# Reading a nanobody interface on a Paenibacillus DNA-binding protein

The surface this nanobody first covers takes in a helix, the loop after it and neighboring strands, with charged and aromatic side chains close together. It belongs to a DNA-binding protein from Paenibacillus, possibly shown here as a single domain.

Target: MLVYGVNRIAKVLGCSPITVRRIISKHEDFPFNWLSDIGTFEFNTDACQEWWDTHRNVVMKKQIPTNALQQSKFAQKLGVSTRLIAIWRQRGLPAEKLTDGSVWINRRTAKQWFLEQKDERTKFYAEKI

Starting nanobody: QVQLQESGGGLVQAGGSLRLSCAASGRTDHIIIMAWFRQTPGKEREFVAAIRLRSGRTLYADSVKGRLTISRGNAKNTVSLQMNVLKPDDTAVYYCAALDVTEYGYRDYWGQGTQVTVSS

A model of the two together, with the target as the first chain:
């Protein structure tokens, strides 16, 4: 079956239009036709579904932040509770939340945040990370 | 934000050859397809050929298969159209087009066109 436009094929595949545009821009083998006269894409739904079923894991790959630890590992490294990490996050400790809900803390920016606090107790933690 | 510059048009006798070139400049990092179209006076613009820039995969209109060849040029984001065994019916303004795609949207760009005239 043929469908037209990024929104329509995104609905068929069960992903966002942003994801479809990313696929088109990065994956030369994704099946589409560009209809320049009307400014839209044409998709065969069977061909696109087959491609999606084969490549879903690669496209949806979670991007792990560099030089960062997941919140639980960060707490373990410092010998503190995750509750204390949450308090620090409320006070401005930089953290990144990924689409799967996991929270990641960059070691370099965390070290700088600890050193910038007016509380001398946090300088101890800057040395441990 | 993308500018396309065509070159290589001109007058040629039937049976002759021409090579058109098109170079993209500006913000070109997200161009995925470049293509040629042509238009004769009083007619709608007609697709000629397209190429996927990273893979080199091509597509041709049936009317030009075997005579016209699109290829990537020596410079990045440059394409050419080799035109052989030219016929008077190939007389047209030839336009270069490019398709830009990012996760935030897509947009096509068009050149100003270059005239190809094939005399008897």
């Amino acid at each position: 079956m043929l469908v037209y436009g990024v929104n329509r094929i995104a609905k068929v595949l069960g992903c966002s239009p942003i994801t479809v545009r990313r696929i088109i821009s990065k994956h030369e083998d994704f099946p589409f036709n560009w209809l320049s006269d009307i400014g839209t894409f044409e998709f065969n739904t069977d061909a696109c579904q087959e491609w999606w079923d084969t490549h879903r894991n690669v496209v949806m790959k979670k991007q792990i932040p560099t030089n960062a630890l997941q919140q639980s590992k960060f707490a373990q490294k410092l010998g503190v509770s995750t509750r204390l990490i949450a308090i620090w996050r409320q006070r401005g400790l930089p953290a990144e939340k990924l689409t799967d809900g996991s929270v990641w803390i960059n070691r370099r920016t965390a070290k700088q945040w600890f050193l910038e606090q007016k509380d001398e107790r946090t300088k101890f933690y800057a040395e441990k990370i | 934000q993308v500018q396309l510059q065509e070159s290589g048009g001109g007058l040629v006798q039937a049976g002759g050859s021409l090579r058109l070139s098109c170079a993209a400049s500006g913000r070109t990092d997200h161009i995925i397809i470049m293509a040629w179209f042509r238009q004769t006076p009083g007619k709608e613009r007609e697709f000629v050929a397209a190429i996927r820039l990273r893979s080199g995969r091509t597509l041709y209109a049936d009317s030009v298969k075997g005579r016209l060849t699109i290829s990537r040029g020596n410079a990045k984001n440059t394409v050419s159209l080799q035109m052989n065994v030219l016929k008077p019916d190939d007389t047209a303004v030839y336009y270069c087009a490019a398709l830009d795609v990012t996760e935030y949207g897509y947009r096509d760009y068009w050149g100003q066109g270059t005239q190809v005239t094939v005399s008897s």

Numbering runs sequentially along each chain, without an antibody scheme. All structures and binding effects here come from calculation, and none has been measured. Each trial mutates the nanobody's running best, initially the starting design, and is compared with it.

## The helix, loop and aromatic strands

What do R52→L and R54→K in CDR2 do alongside E103→D in CDR3? The variant is predicted to bind worse, and it has no reliable placement on the target. The original R52 forms a salt bridge with target E28, R54 hydrogen-bonds to the backbone of target S25 and K26, and E103 pairs with target R22. Leucine lacks charge and aspartate has less reach, but their effects cannot be separated.

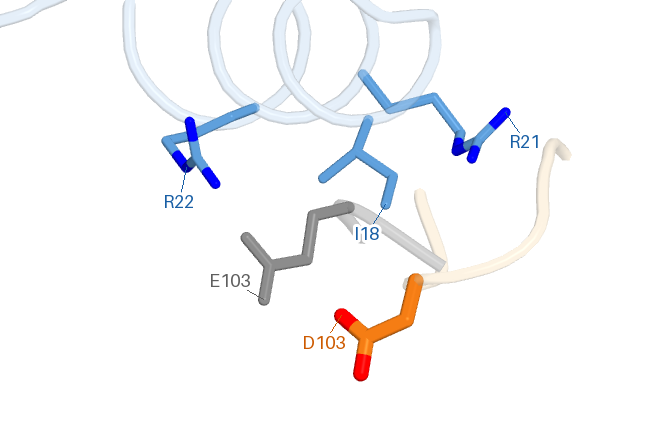
E103→D, laid onto the earlier pose near target I18, R21 and R22, with the old side chain gray, the new one orange and target residues blue. The close-ups each come from a single predicted structure, whose polar contacts are dashed; the text follows the consensus of the predictions, so the two can differ.

How does CDR3 take L99→M with Y106→F? The calculation disfavors the pair and finds no dependable pose. L99 rests against target W34 and F41, and Y106 against F41. Both replacements remain hydrophobic, so shape or the tyrosine hydroxyl may matter.

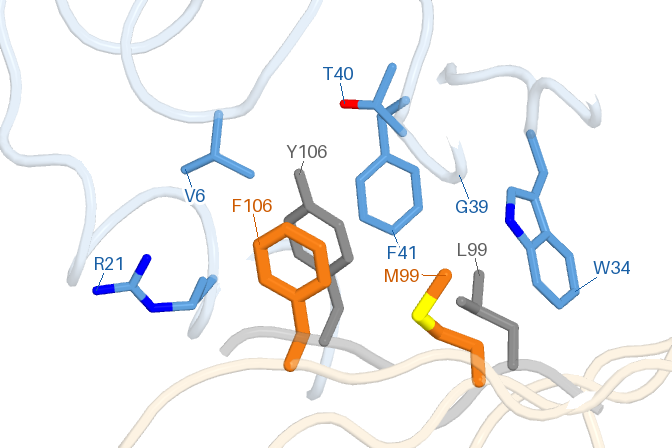
Y106→F and L99→M beside target W34 and F41.

What about R52→Y with R54→K? Predicted binding is about unchanged, and the running best stays. Tyrosine keeps the contact with target F32 but gives up the salt bridge to E28, which lysine only brushes. That salt bridge therefore seems dispensable.

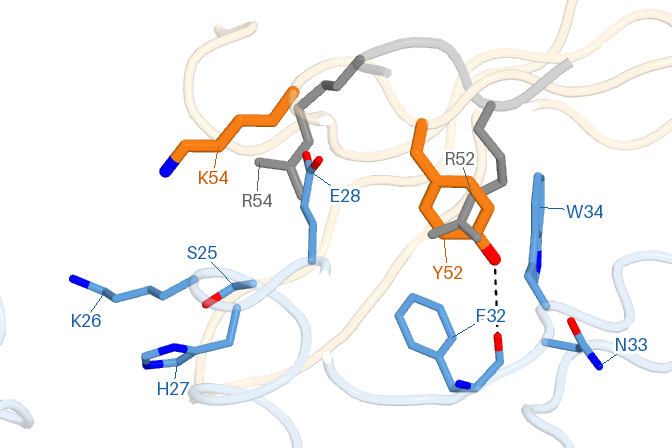
R52→Y and R54→K near target S25, E28 and F32.

How does R52→H fare alone? It is predicted to diminish binding, leaving the pose uncertain. Histidine is smaller than arginine or tyrosine and may cover target F32 less well.

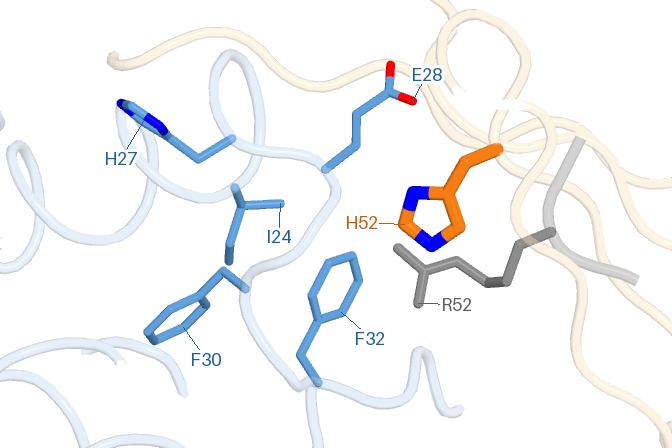
R52→H near target E28 and F32.

What if R52→H comes with E103→I and Y106→I? This variant is predicted to bind worse and yields no trustworthy pose. Isoleucine can neither pair with target R22 nor offer a ring to F41, although the histidine is already unfavorable by itself.

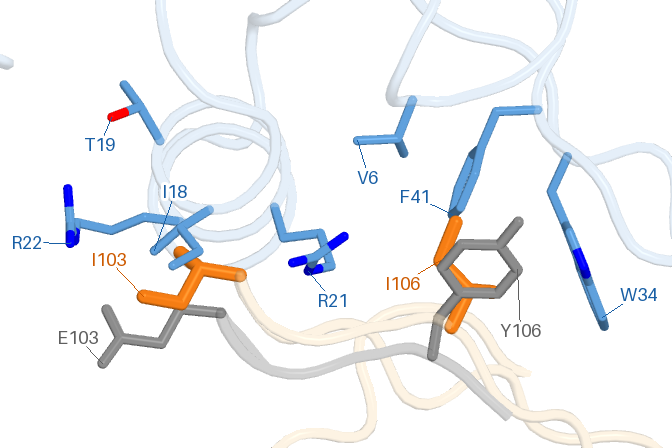
E103→I and Y106→I, laid onto the earlier pose near target R22 and F41.

How do V101→T and Y104→W in CDR3 compare? The pair is disfavored by the calculation, with no convincing placement. V101 lies against target I24 and S25, while Y104 only grazes target R21. Threonine may bring an unwelcome hydroxyl to a hydrophobic contact, but neither mutation is isolated.

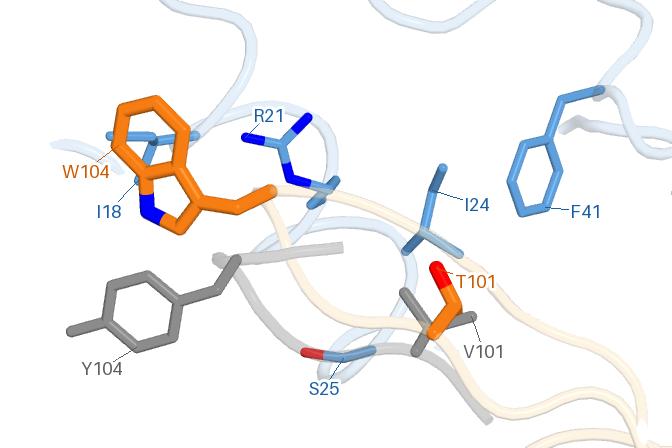
Y104→W and V101→T, laid onto the earlier pose near target R21, I24 and S25.

What follows from S55→R in CDR2 with L99→M and T102→K in CDR3? Together they are predicted to diminish binding, and the pose is unresolved. The small S55 hydrogen-bonds to target E28, where arginine may be too bulky. Lysine could also bring positive charge near target R21, which T102 skims.

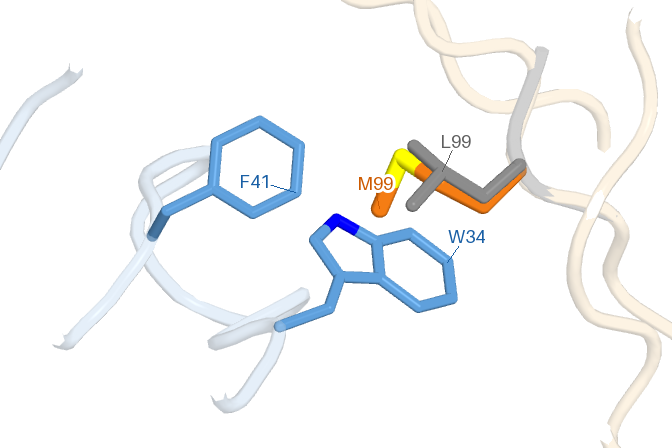
L99→M, laid onto the earlier pose beside target W34 and F41.

## CDR1 and CDR2 around the target loop

What does I33→Q do in CDR1? It is predicted to boost binding and becomes the running best. Isoleucine sits against target F32, whereas glutamine makes only glancing contact with F32 and W34. The gains appear nearby: binder R52 hydrogen-bonds to the F32 backbone, and R54 and S55 add backbone hydrogen bonds with target E28. Glutamine may let CDR2 settle more closely.

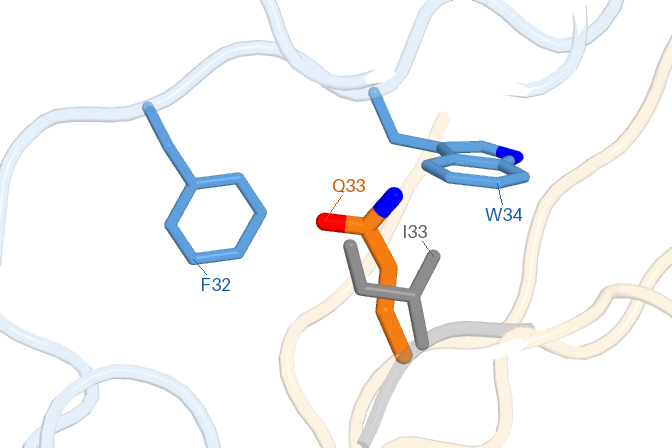
I33→Q beside target F32 and W34.

How does R52→F fare with G105→S and D108→Q in CDR3? The calculation favors this variant, and all three mutations carry forward. Phenylalanine lies against target E28 and F32 without arginine's hydrogen bonds to their backbone. Binder R57 now bonds to the E28 backbone, while S55 loses some packing there. Q108 keeps aspartate's hydrogen bond to target W34, and S105 stays marginal to target R21. No single mutation can claim the gain from this trial.

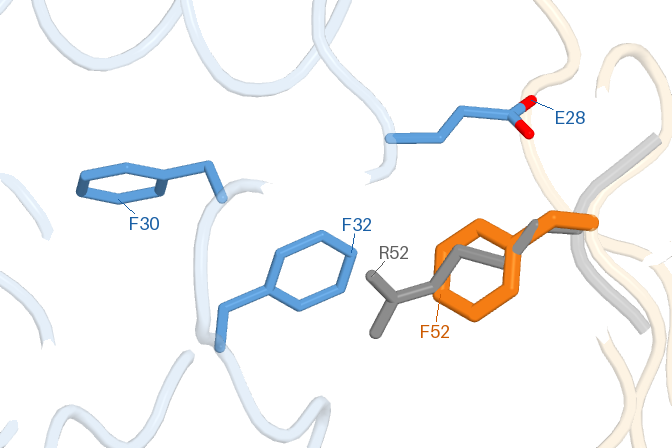
R52→F near target E28, F30 and F32.

What happens with I32→N in CDR1 and Y104→L in CDR3? The variant is predicted to bind far worse and lacks a credible pose. Binder I32 rests on target I24 and S25, a contact that polar asparagine may suit poorly. Y104 has only faint contact with target I18 and R21, but leucine's share of the loss is unknown.

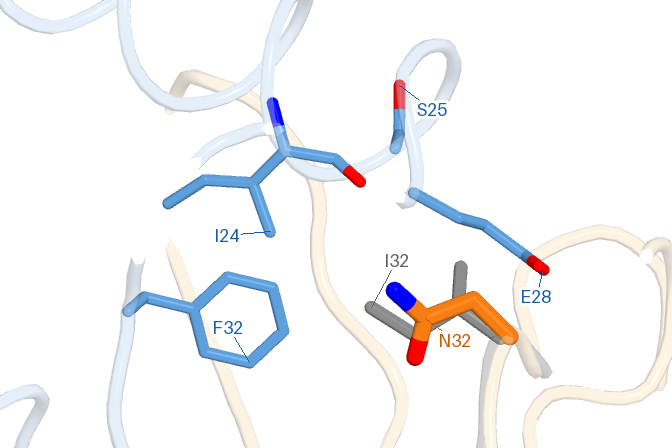
I32→N, laid onto the earlier pose near target I24 and S25.

## CDR3 and the flanking loops

What comes of L53→V in CDR2 with Y104→W? The pair is predicted to bind better and joins the running best. Position 53 remains peripheral to target E28. Where tyrosine hardly meets the target, tryptophan nestles against I18, P65, A68, E96, I105, N106 and the target's own W104, and hydrogen-bonds to the backbone of target T66. Binder E103 also bonds to T66. In exchange, binder W110 loses contact with target S36, and binder R27 approaches the like-charged target R108.

The broad indole ring plausibly explains the gain, though it is not tested alone. Its earlier showing with V101→T suggests that accompanying mutations matter.

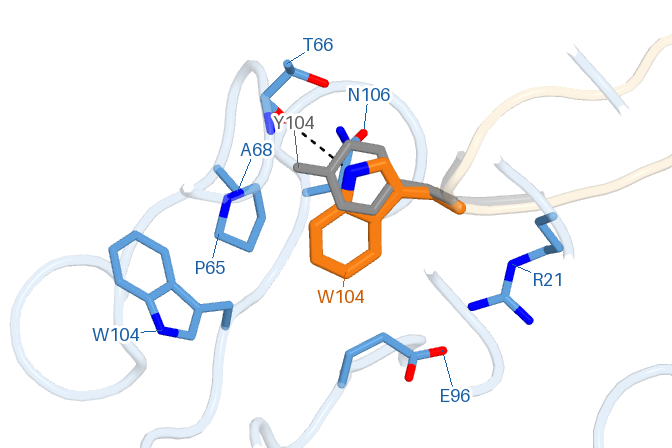
Y104→W among target P65, T66, A68, E96, W104 and N106, with the old binder laid onto the new pose.

Does D29→F in CDR1 make a difference? The calculation is roughly indifferent, so the mutation is not kept. Neither side chain steadily contacts the target. Added packing of binder R54 on target E28 and binder W104 on target A95 brings no clear benefit.

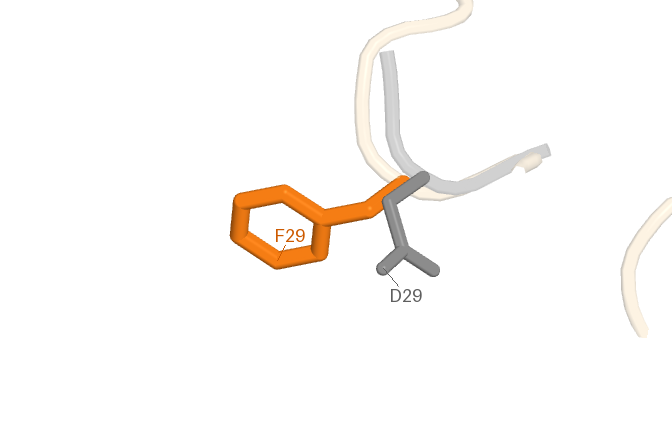
D29→F, with no target residue close enough to be drawn.

How do I32→R, R57→K and T102→L fare across the three CDRs? They are predicted to diminish binding sharply, and no reliable pose emerges. Arginine puts a long, charged side chain where isoleucine meets target S25, and lysine may miss R57's hydrogen bond to the E28 backbone. T102 only skims target R21, so its contacts explain little.

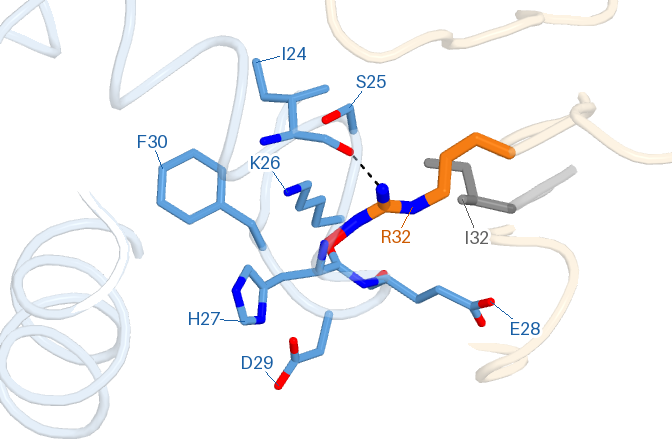
I32→R near target I24, S25 and K26.

What about R27→P, F52→I and Y106→W, again one in each CDR? The calculation strongly disfavors them and cannot place the binder with confidence. Proline removes a charge near target R108 but constrains the backbone, and isoleucine takes away the ring against target F32. Y106 now fits among target V6, R21, W34 and F41, where tryptophan may be too large.

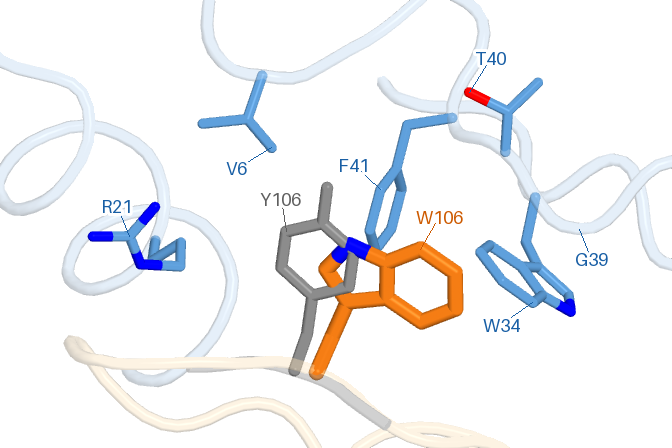
Y106→W among target V6, R21, W34 and F41.

What do W104→D and R107→Y do in CDR3? The variant is predicted to bind much worse, with its pose in doubt. R107 has no lasting target contact, so suspicion falls on aspartate, which is too small to replace the indole's packing and could be repelled by target E96.

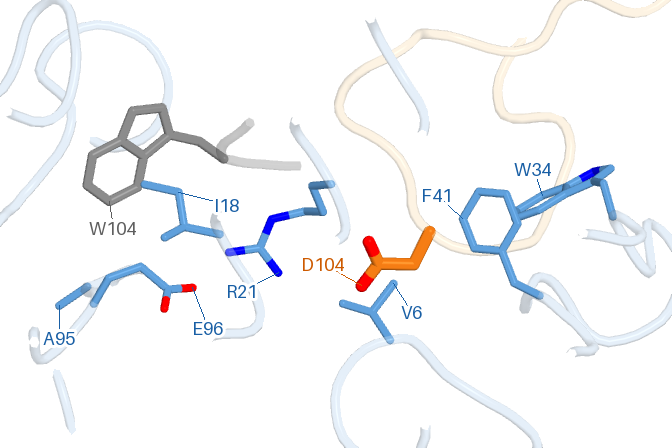
W104→D, laid onto the earlier pose near target I18, A95 and E96.

## The aromatic contacts of CDR2 and CDR3

How does F52→P fare with Y106→R? Predicted binding is greatly diminished, and the pose shifts. Proline loses the contacts with target E28 and F32, while arginine keeps only W34 among tyrosine's four target partners. Binder R54 and S55 lose backbone hydrogen bonds with E28. Binder I32 moves from target S25 to I24 and F41, and Q33 bonds to the W34 backbone, evidently without making up the loss.

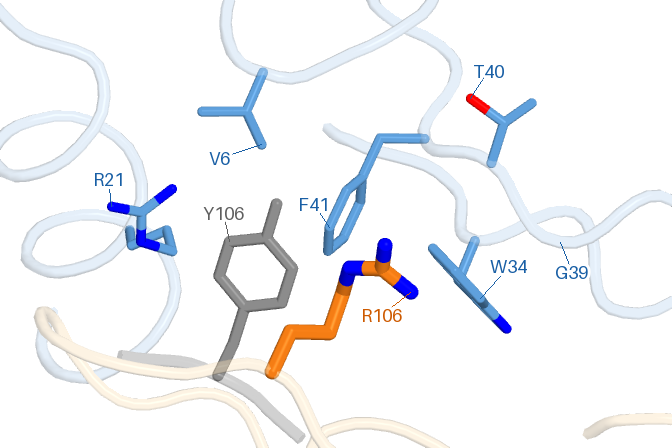
Y106→R near target V6, R21, W34 and F41.

What does F52→R do on its own? Restoring arginine is predicted to diminish binding, so phenylalanine stays. Arginine still lies against target E28 and F32 and adds hydrogen bonds to their backbone, while binder R54 and W110 gain packing. The contacts alone do not explain the outcome, though burying a charge may cost more than those bonds return.

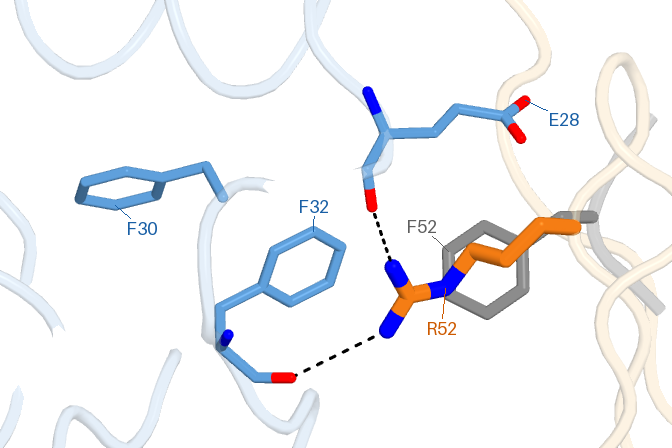
F52→R near target E28, F30 and F32.

## The whole interface

The best design carries I33→Q, R52→F, L53→V, Y104→W, G105→S and D108→Q. It is predicted to bind far better than the start, with a confidently modelled interface.

Final nanobody: QVQLQESGGGLVQAGGSLRLSCAASGRTDHIIQMAWFRQTPGKEREFVAAIFVRSGRTLYADSVKGRLTISRGNAKNTVSLQMNVLKPDDTAVYYCAALDVTEWSYRQYWGQGTQVTVSS

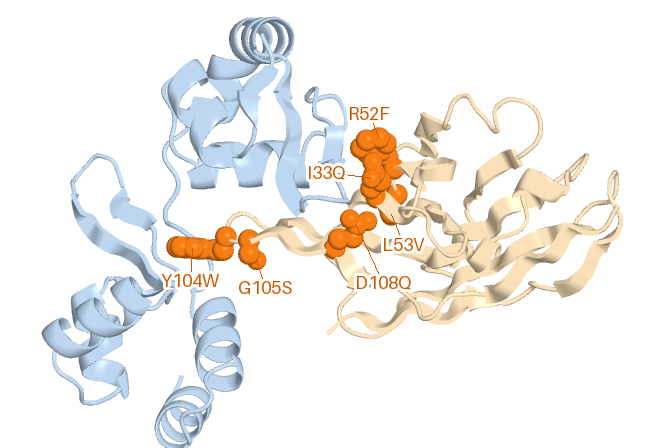
The final complex, with the target pale blue, the binder pale orange and side chains that differ from the start as orange spheres.

The predictions favor aromatic side chains at three binder positions: phenylalanine at 52 against target F32, tryptophan at 104 between target I18 and the patch around P65 and E96, and tyrosine at 106 by target W34 and F41. They also favor glutamine over isoleucine at 33. Those preferences at 52 and 33 rest on single mutations, while the rest are inferred from combinations and contacts.

Around these positions, the favored design keeps hydrophobic I32 and V101 against the target helix, L99 against the aromatic strands, and E103 paired with target R22. Binder R54, S55 and R57 supply hydrogen bonds around target E28, and Q108 bonds to target W34 and S36. The calculations argue against histidine or a return to arginine at 52 and, less directly, against polar residues at 32 and 101, a small acid at 104, or replacing L99, E103 or Y106.